# Redesigning a minibinder against a Flexivirga ATPase

The target is an ATPase from Flexivirga, possibly a single domain of it.

Target sequence: MTTTTPEVLRTVTVPLPVAEAFRVFTEQFDLIKPREHNLMRSPVARTVMEVRPGGRIFDEAENGEQCAWGEVLAVESPTLLRFAWLIGPDWRVQDRENASEVEVRFTSDGADATQVELRHFKLDRHGPGWESLPDSLGGANGWPLYLQRYADLVATSARG

Starting binder: SREEEMRRELAEAAERFKRGEISAEELARAFLKILEDYGVKANSSTANAVIYTLARSDEELRENYEEIASYWFDLIEERYQ

In silico complex, binder last:
């Protein structure tokens, strides 16, 4: 049996203890999400993650428009964040039953370092066209960009 | 490279807009056409990335961001529905 849905899996190690790595990722997600990744007709002013089960992940534009593109599914501080990803292959927000899932796992890599593993799965739930998503989300402008921005943010904060 | 050529064409279209030679609607059409000529099927995210990148160094584009994006989004819907 051969129909296995491709996933995106990306890992970064940051020089923070697990609790701090989790806190930075979740509480400063606004600085991690690239502003050019925008579904609204006005520039992104901020991105908000309501870090609790059922919380929204949404962008707010400079003109006040909002776009809720994610929903937090699980928060197991400081080791696990899981959220629904609502953006389909046509780059529009879909209904919740069409959502894929993103899981971010934080594992100690020594006293002062954390391995952060991001896994985006169930991409076929988005329906027709979903096959383009692994390459898009796994490519240089997708999750690798998010994780590089996260690592840069951590490096800047550590020097503080 | 093809990406460098595409970026130059996008920047050139933006310059024509800045000089008043084309409207915001004409700029949005040019952006869509340029991306298509280079094999890129624009979506709302792609469109925003293009406008955002150019607007970082261009106050006229920044001031007209919403108008350009709105025309481009409408064109995407019309072309790719």
């Amino acid at each position: 049996m051969t129909t296995t849905t491709p996933e995106v899996l990306r890992t970064v190690t940051v020089p923070l203890p697990v609790a701090e790595a989790f806190r930075v990722f979740t509480e400063q997600f606004d600085l991690i999400k690239p502003r050019e990744h925008n579904l609204m007709r006005s520039p992104v002013a901020r991105t908000v993650m309501e870090v609790r089960p059922g919380g929204r992940i949404f962008d707010e534009a400079e003109n006040g428009e909002q776009c809720a593109w994610g929903e937090v599914l699980a928060v197991e501080s400081p080791t696990l964040l899981r959220f629904a990803w609502l953006i389909g292959p046509d780059w529009r927000v879909q209904d919740r039953e069409n959502a894929s899932e993103v899981e971010v796992r934080f594992t100690s890599d020594g006293a002062d370092a954390t391995q952060v593993e991001l896994r985006h799965f169930k991409l076929d739930r988005h329906g027709p066209g979903w096959e383009s998503l692994p390459d898009s989300l796994g490519g240089a402008n997708g999750w690798p960009l998010y994780l590089q921005r996260y690592a840069d943010l951590v490096a800047t904060s550590a020097r503080g | 490279s093809r990406e460098e050529e595409m970026r130059r064409e996008l920047a050139e279209a933006a310059e024509r807009f800045k000089r008043g030679e084309i409207s915001a609607e004409e700029l949005a059409r040019a952006f869509l056409k340029i991306l298509e000529d280079y094999g890129v099927k624009a979506n709302s995210s792609t469109a925003n990335a293009v406008i955002y990148t150019l607007a970082r160094s261009d106050e006229e584009l920044r001031e007209n961001y919403e108008e350009i994006a709105s025309y481009w989004f409408d064109l995407i819907e019309e072309r790719y529905q």

All structures and binding outcomes described here are computed, not measured.

## Mutant 1: Ser45Asp, Asn48Thr, Arg62Met

The starting binder is the first reference. In its third helix, Ser45 touches target Trp91, and Asn48 hydrogen-bonds to target Asn38 and the backbone of Met40. In its fourth, Arg62 touches target Pro43 and forms a salt bridge with target Glu62. In the mutant, the binder's predicted hold is weaker.

The binder docks differently: Asp45 hydrogen-bonds to target Trp91, Thr48 meets target Asp90 and Trp91, and Met62 disengages. Losing Asn48's hydrogen bonds may explain the shift, though no change is isolated.

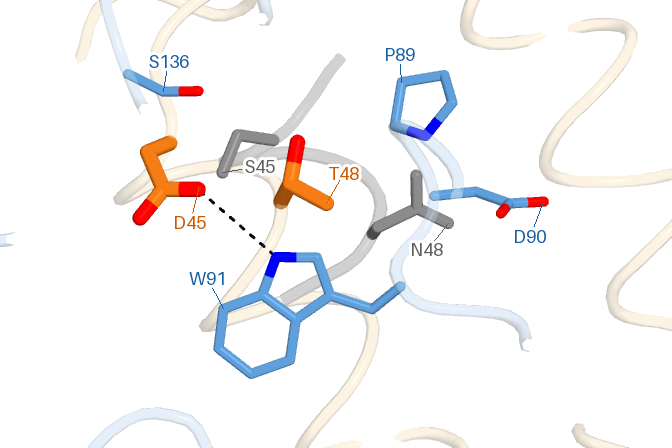
Asn48Thr and Ser45Asp near target Pro89, Asp90, Trp91 and Ser136 (blue), with old side chains gray, new ones orange, and the old binder laid onto the new pose. The close-ups each come from a single predicted structure, whose polar contacts are dashed; the description keeps to bonds found in a majority of the models.

## Mutant 2: Asn43Asp, Asn48Gln, Glu66Met

Asn48 changes again, alongside loop residue Asn43, which touches target Trp91, and Glu66 in helix 4, which hydrogen-bonds to target Ser42. The predicted affinity trails far behind that of the reference.

No reliable binding arrangement emerges. The longer glutamine may misplace its amide, and methionine cannot replace glutamate's hydrogen bond.

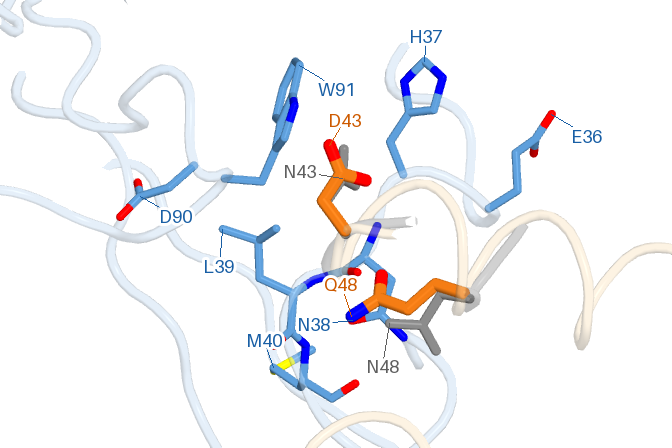
Asn48Gln and Asn43Asp, overlaid on the reference pose, with target Glu36 through Met40, Asp90 and Trp91.

## Mutant 3: Ala69Val

Ala69, in the binder's helix 4, rests against target Arg41. Should it become valine, recognition of the target is expected to deteriorate.

Val69 keeps the same partner, so contacts alone do not explain the loss. Its branched side chain may crowd the site or suit the helix less well.

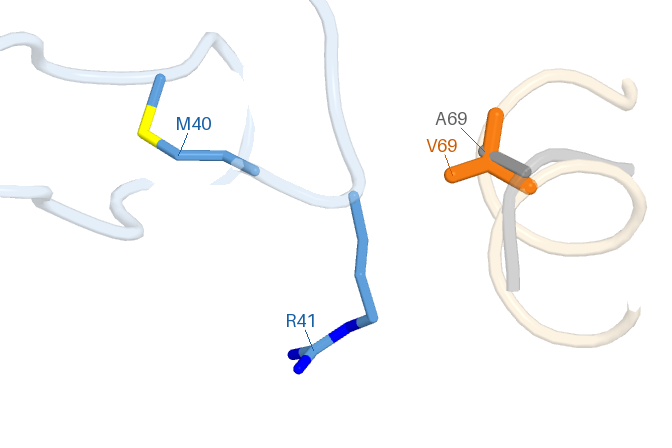
Ala69Val beside target Met40 and Arg41.

## Mutant 4: Ala69Tyr

The same alanine, facing target Arg41, now becomes aromatic. With tyrosine present, modelled binding appears greatly diminished.

The binder can no longer be placed with confidence. Since the penalty grows from valine to tyrosine, space here is probably tight.

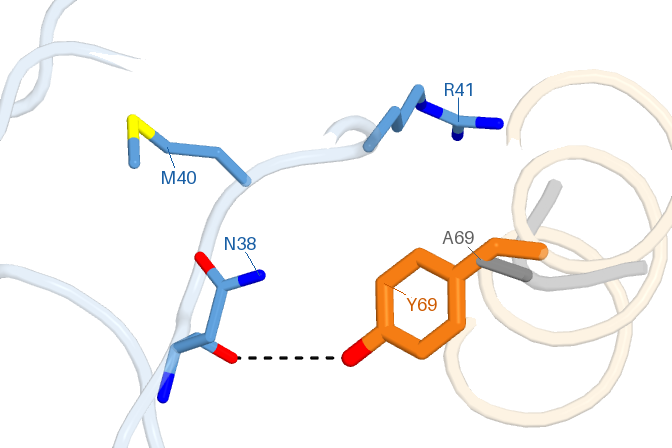
Ala69Tyr with target Asn38, Met40 and Arg41.

## Mutant 5: Ser45Val, Ala49Val, Arg62Trp

In helix 3, Ser45 touches target Trp91 and Ala49 touches target Glu36, while Arg62 pairs with target Glu62. From what the model says, these hydrophobic replacements likely have little effect on binding, so the reference stands.

Both valines keep the old partners, and Val49 also reaches target Asn141. Trp62 lies against target Pro43 without the salt bridge. Elsewhere, hydrogen bonds from Ser44 to target Trp91 and from Asn48 to the target's Asn38 side chain disappear, perhaps offsetting the gains.

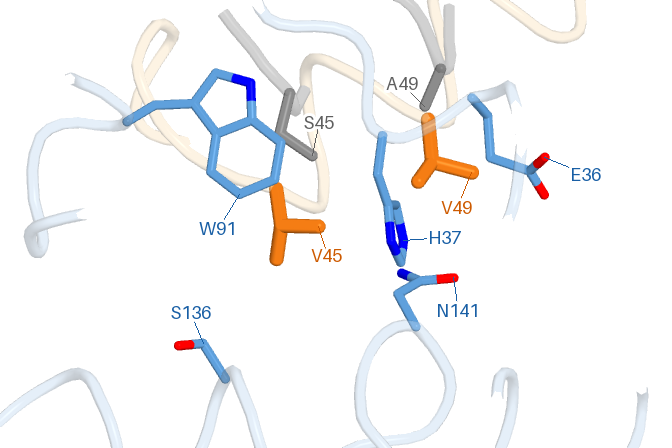
Ser45Val and Ala49Val with target Glu36, His37, Trp91, Ser136 and Asn141, the old binder laid onto the new pose.

## Mutant 6: Arg62Thr, Glu66Pro, Phe73Ile

Along helix 4, Arg62 pairs with target Glu62, Glu66 hydrogen-bonds to target Ser42, and Phe73 covers target Leu39, Met40 and Arg41. In this mutant, the predicted hold is far weaker.

The complex has no dependable geometry. A mid-helix proline probably distorts the backbone, and isoleucine lacks phenylalanine's broad face, but their effects cannot be separated.

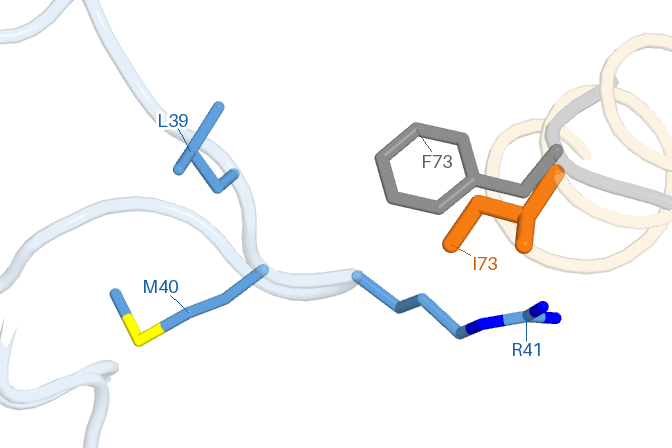
Phe73Ile, overlaid on the reference pose, with target Leu39, Met40 and Arg41.

## Mutant 7: Ser45Val, Ala49Val, Ser57Asn

Ser45 and Ala49, against target Trp91 and Glu36 respectively, now change together with Ser57, a loop residue without lasting target contact. The predicted affinity far exceeds that of the reference, which this mutant replaces.

Val45 spans target His37 and Trp91, Val49 stays on target Glu36, and Asn57 remains unengaged. The valines plausibly bury more surface, yet mutant 5 carries both without benefit. Asn57 may help the loop, or keeping Arg62 may matter; the contacts do not decide.

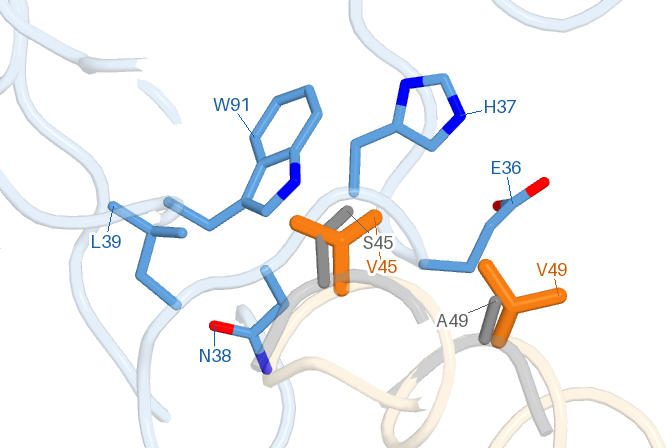
Ser45Val and Ala49Val with target Glu36 through Leu39 and Trp91.

## Mutant 8: Asn43Pro, Val45Phe, Asp74Glu

Binder Asn43 and Val45 both touch target Trp91, while Asp74 in helix 4 forms a salt bridge with target Arg41. Should all three change, recognition is expected to deteriorate sharply.

No convincing placement is found. Phenylalanine may overfill the valine's site, although a constrained loop or a longer acid could also contribute.

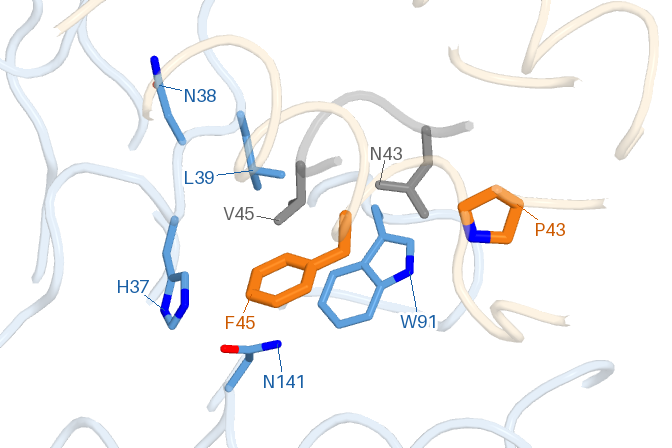
Val45Phe and Asn43Pro with target His37, Asn38, Leu39, Trp91 and Asn141.

## Mutant 9: Ser44Pro

Ser44 opens the binder's helix 3 and touches target Leu39. In the presence of proline, predicted binding appears enhanced, and the change joins the reference.

Pro44 keeps that contact. Proline suits the start of a helix, where no backbone NH is needed for helical bonding, and it may stiffen this end while offering the leucine a nonpolar ring.

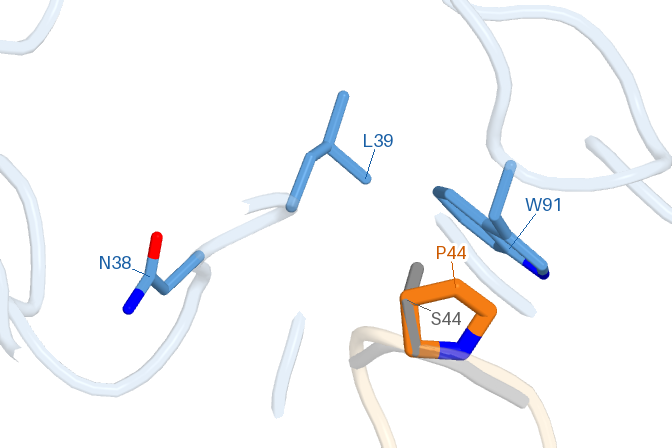
Ser44Pro with target Asn38, Leu39 and Trp91.

## Mutant 10: Tyr52Gln, Phe73Tyr, Asp74Asn

Tyr52 in helix 3 lies across target Arg35 and Glu36, Phe73 covers target Leu39 through Arg41, and Asp74 pairs with Arg41. According to the model, these changes likely diminish binding greatly.

Gln52 loses target Arg35, and neutral Asn74 only grazes target Arg41. Tyr73 trades packing against target Leu39 and Met40 for hydrogen bonds to their backbone, which apparently cannot repay the combined losses.

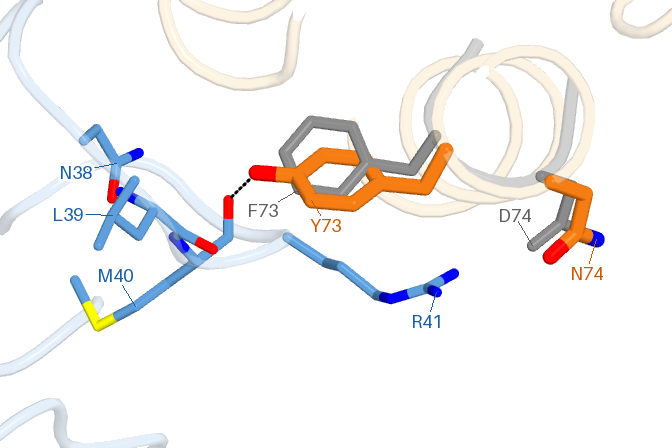
Phe73Tyr and Asp74Asn with target Asn38 through Arg41.

## Mutant 11: Asn43Glu, Val49Gly, Ser70Glu

Asn43 touches target Trp91, Val49 meets target Glu36, and Ser70 in helix 4 brushes target Arg41. This mutant's computed hold on the target is much weaker.

Glu43 gains a hydrogen bond and Glu70 a salt bridge to the same partners. However, Gly49 scarcely reaches target Glu36, Pro44 leaves target Leu39, and Asn48 loses its bond to the target's Asn38 side chain. Glycine may both remove packing and loosen helix 3.

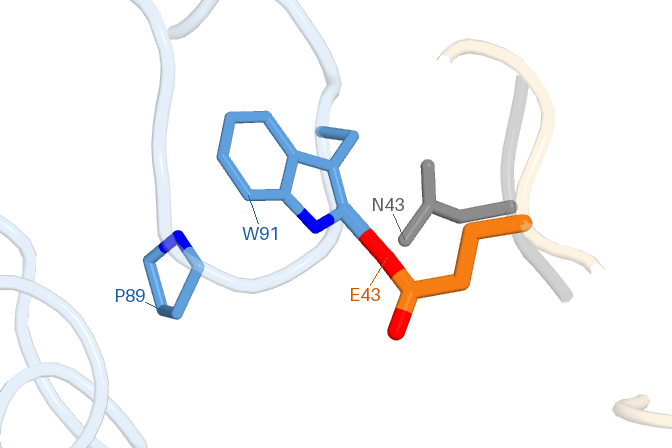
Asn43Glu with target Pro89 and Trp91.

## Mutant 12: Arg62Trp

In the current reference, Arg62 no longer makes a persistent target contact. The predicted affinity conferred by tryptophan roughly equals that of the reference, and the change is not kept.

Trp62 reaches target Pro43, while binder Glu77 loses its salt bridge to target Arg92. The two effects may cancel.

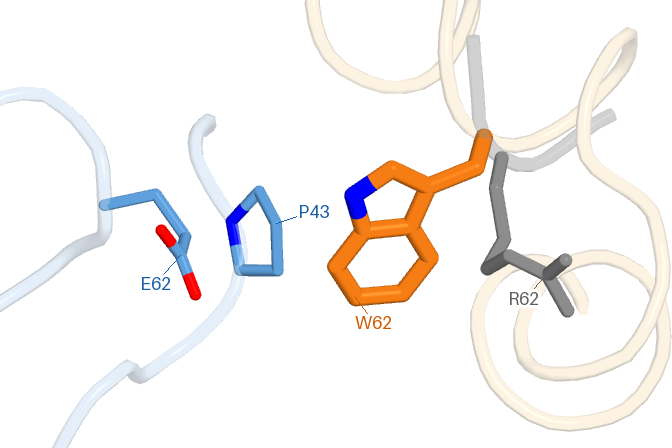
Arg62Trp with target Pro43 and Glu62.

## Mutant 13: Arg62Trp, Trp72Phe, Leu75Phe

None of these helix 4 residues steadily touches the target in the reference. Should they change together, recognition is predicted to improve, making this the new reference.

Trp62 rests on target Pro43 and Glu62, while neither phenylalanine engages the target. Because Arg62Trp alone is about neutral, the gain probably needs one or both of them, perhaps to adjust how the helix sits within the binder.

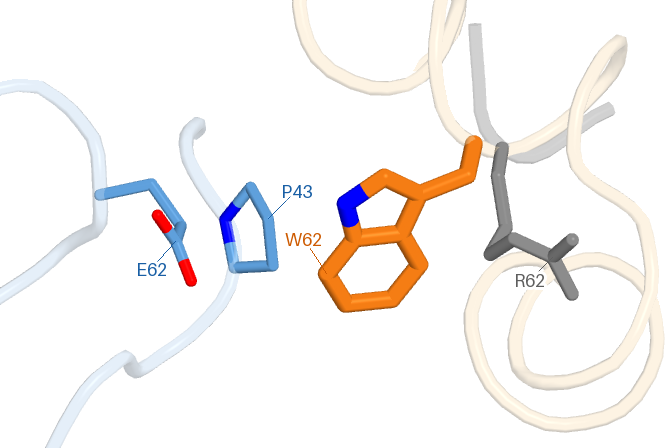
Arg62Trp beside target Pro43 and Glu62.

## Mutant 14: Pro44Lys, Tyr65Arg, Phe73Tyr

Pro44 now touches target Leu39 and Trp91. In helix 4, Tyr65 meets target Pro43, and Phe73 covers target Leu39 through Arg41. With these changes present, modelled binding appears severely diminished.

The binder's position becomes uncertain. Each change adds charge or polarity at a packing site, and any could be responsible.

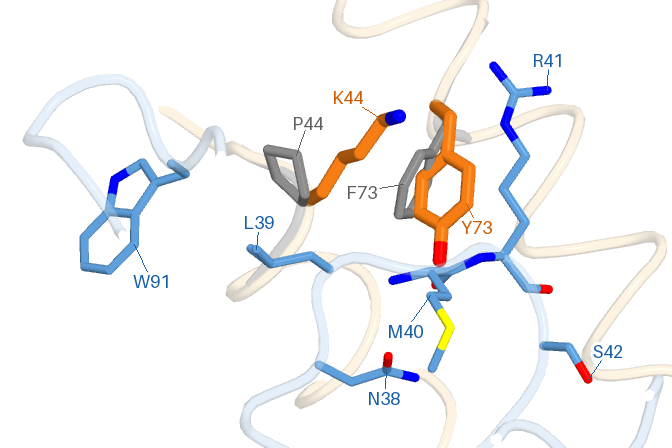
Pro44Lys and Phe73Tyr, overlaid on the reference pose, with target Asn38 through Ser42 and Trp91.

## Mutant 15: Tyr65Asp

Here Tyr65, lying against target Pro43, changes alone. From what the model says, aspartate likely diminishes binding by a wide margin.

Asp65 hardly reaches that proline, Trp62 loses it, and binder Glu66 comes close to the like-charged target Glu62. The aromatic ring probably seats this part of the helix in a way a short acid cannot.

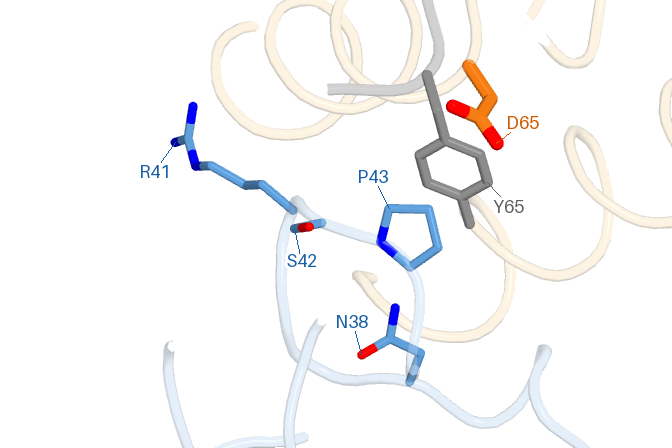
Tyr65Asp with target Asn38, Arg41, Ser42 and Pro43.

## The final design

Mutant 13 is the best design overall, predicted to bind far better than the start, with a confidently modelled interface. It carries Ser44Pro, Ser45Val, Ala49Val, Ser57Asn, Arg62Trp, Trp72Phe and Leu75Phe.

Final binder: SREEEMRRELAEAAERFKRGEISAEELARAFLKILEDYGVKANPVTANVVIYTLARNDEELWENYEEIASYFFDFIEERYQ

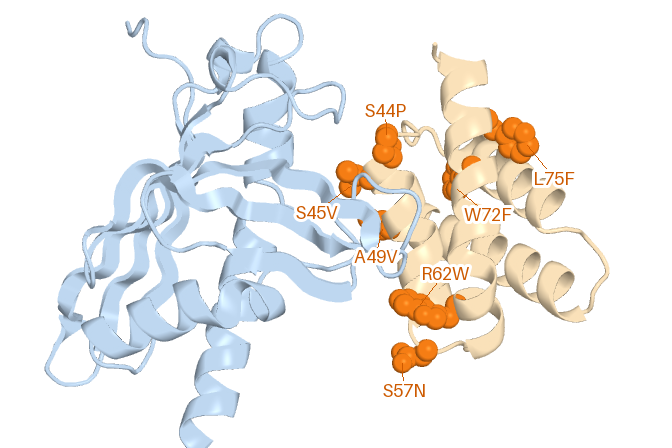
The final complex, with the target pale blue, the binder pale orange and side chains that differ from the start as orange spheres.

## What the target wants

The predictions favor two helices laid against the target's loops at Arg35 through Pro43 and Trp91. On binder helix 3, they favor compact nonpolar residues: Pro44 against target Leu39 and Trp91, with valines at 45 and 49, though the valines are tested only alongside other changes. Asn48 supplies hydrogen bonds to the target backbone, and Tyr52 covers target Arg35 and Glu36.

On helix 4, single changes support aromatic Tyr65 against target Pro43 and small Ala69 against target Arg41. Combined changes suggest keeping Glu66 for target Ser42, Phe73 for target Leu39 through Arg41, and Asp74 for its salt bridge to Arg41. Position 62 accepts arginine or tryptophan, and positions outside the interface also appear to matter.

The predictions disfavor bulk at 69 and an acid at 65. Less certainly, they argue against replacing Asn43 or Asn48, a large ring at 45, glycine at 49, proline at 66, and trading established packing for new polar contacts.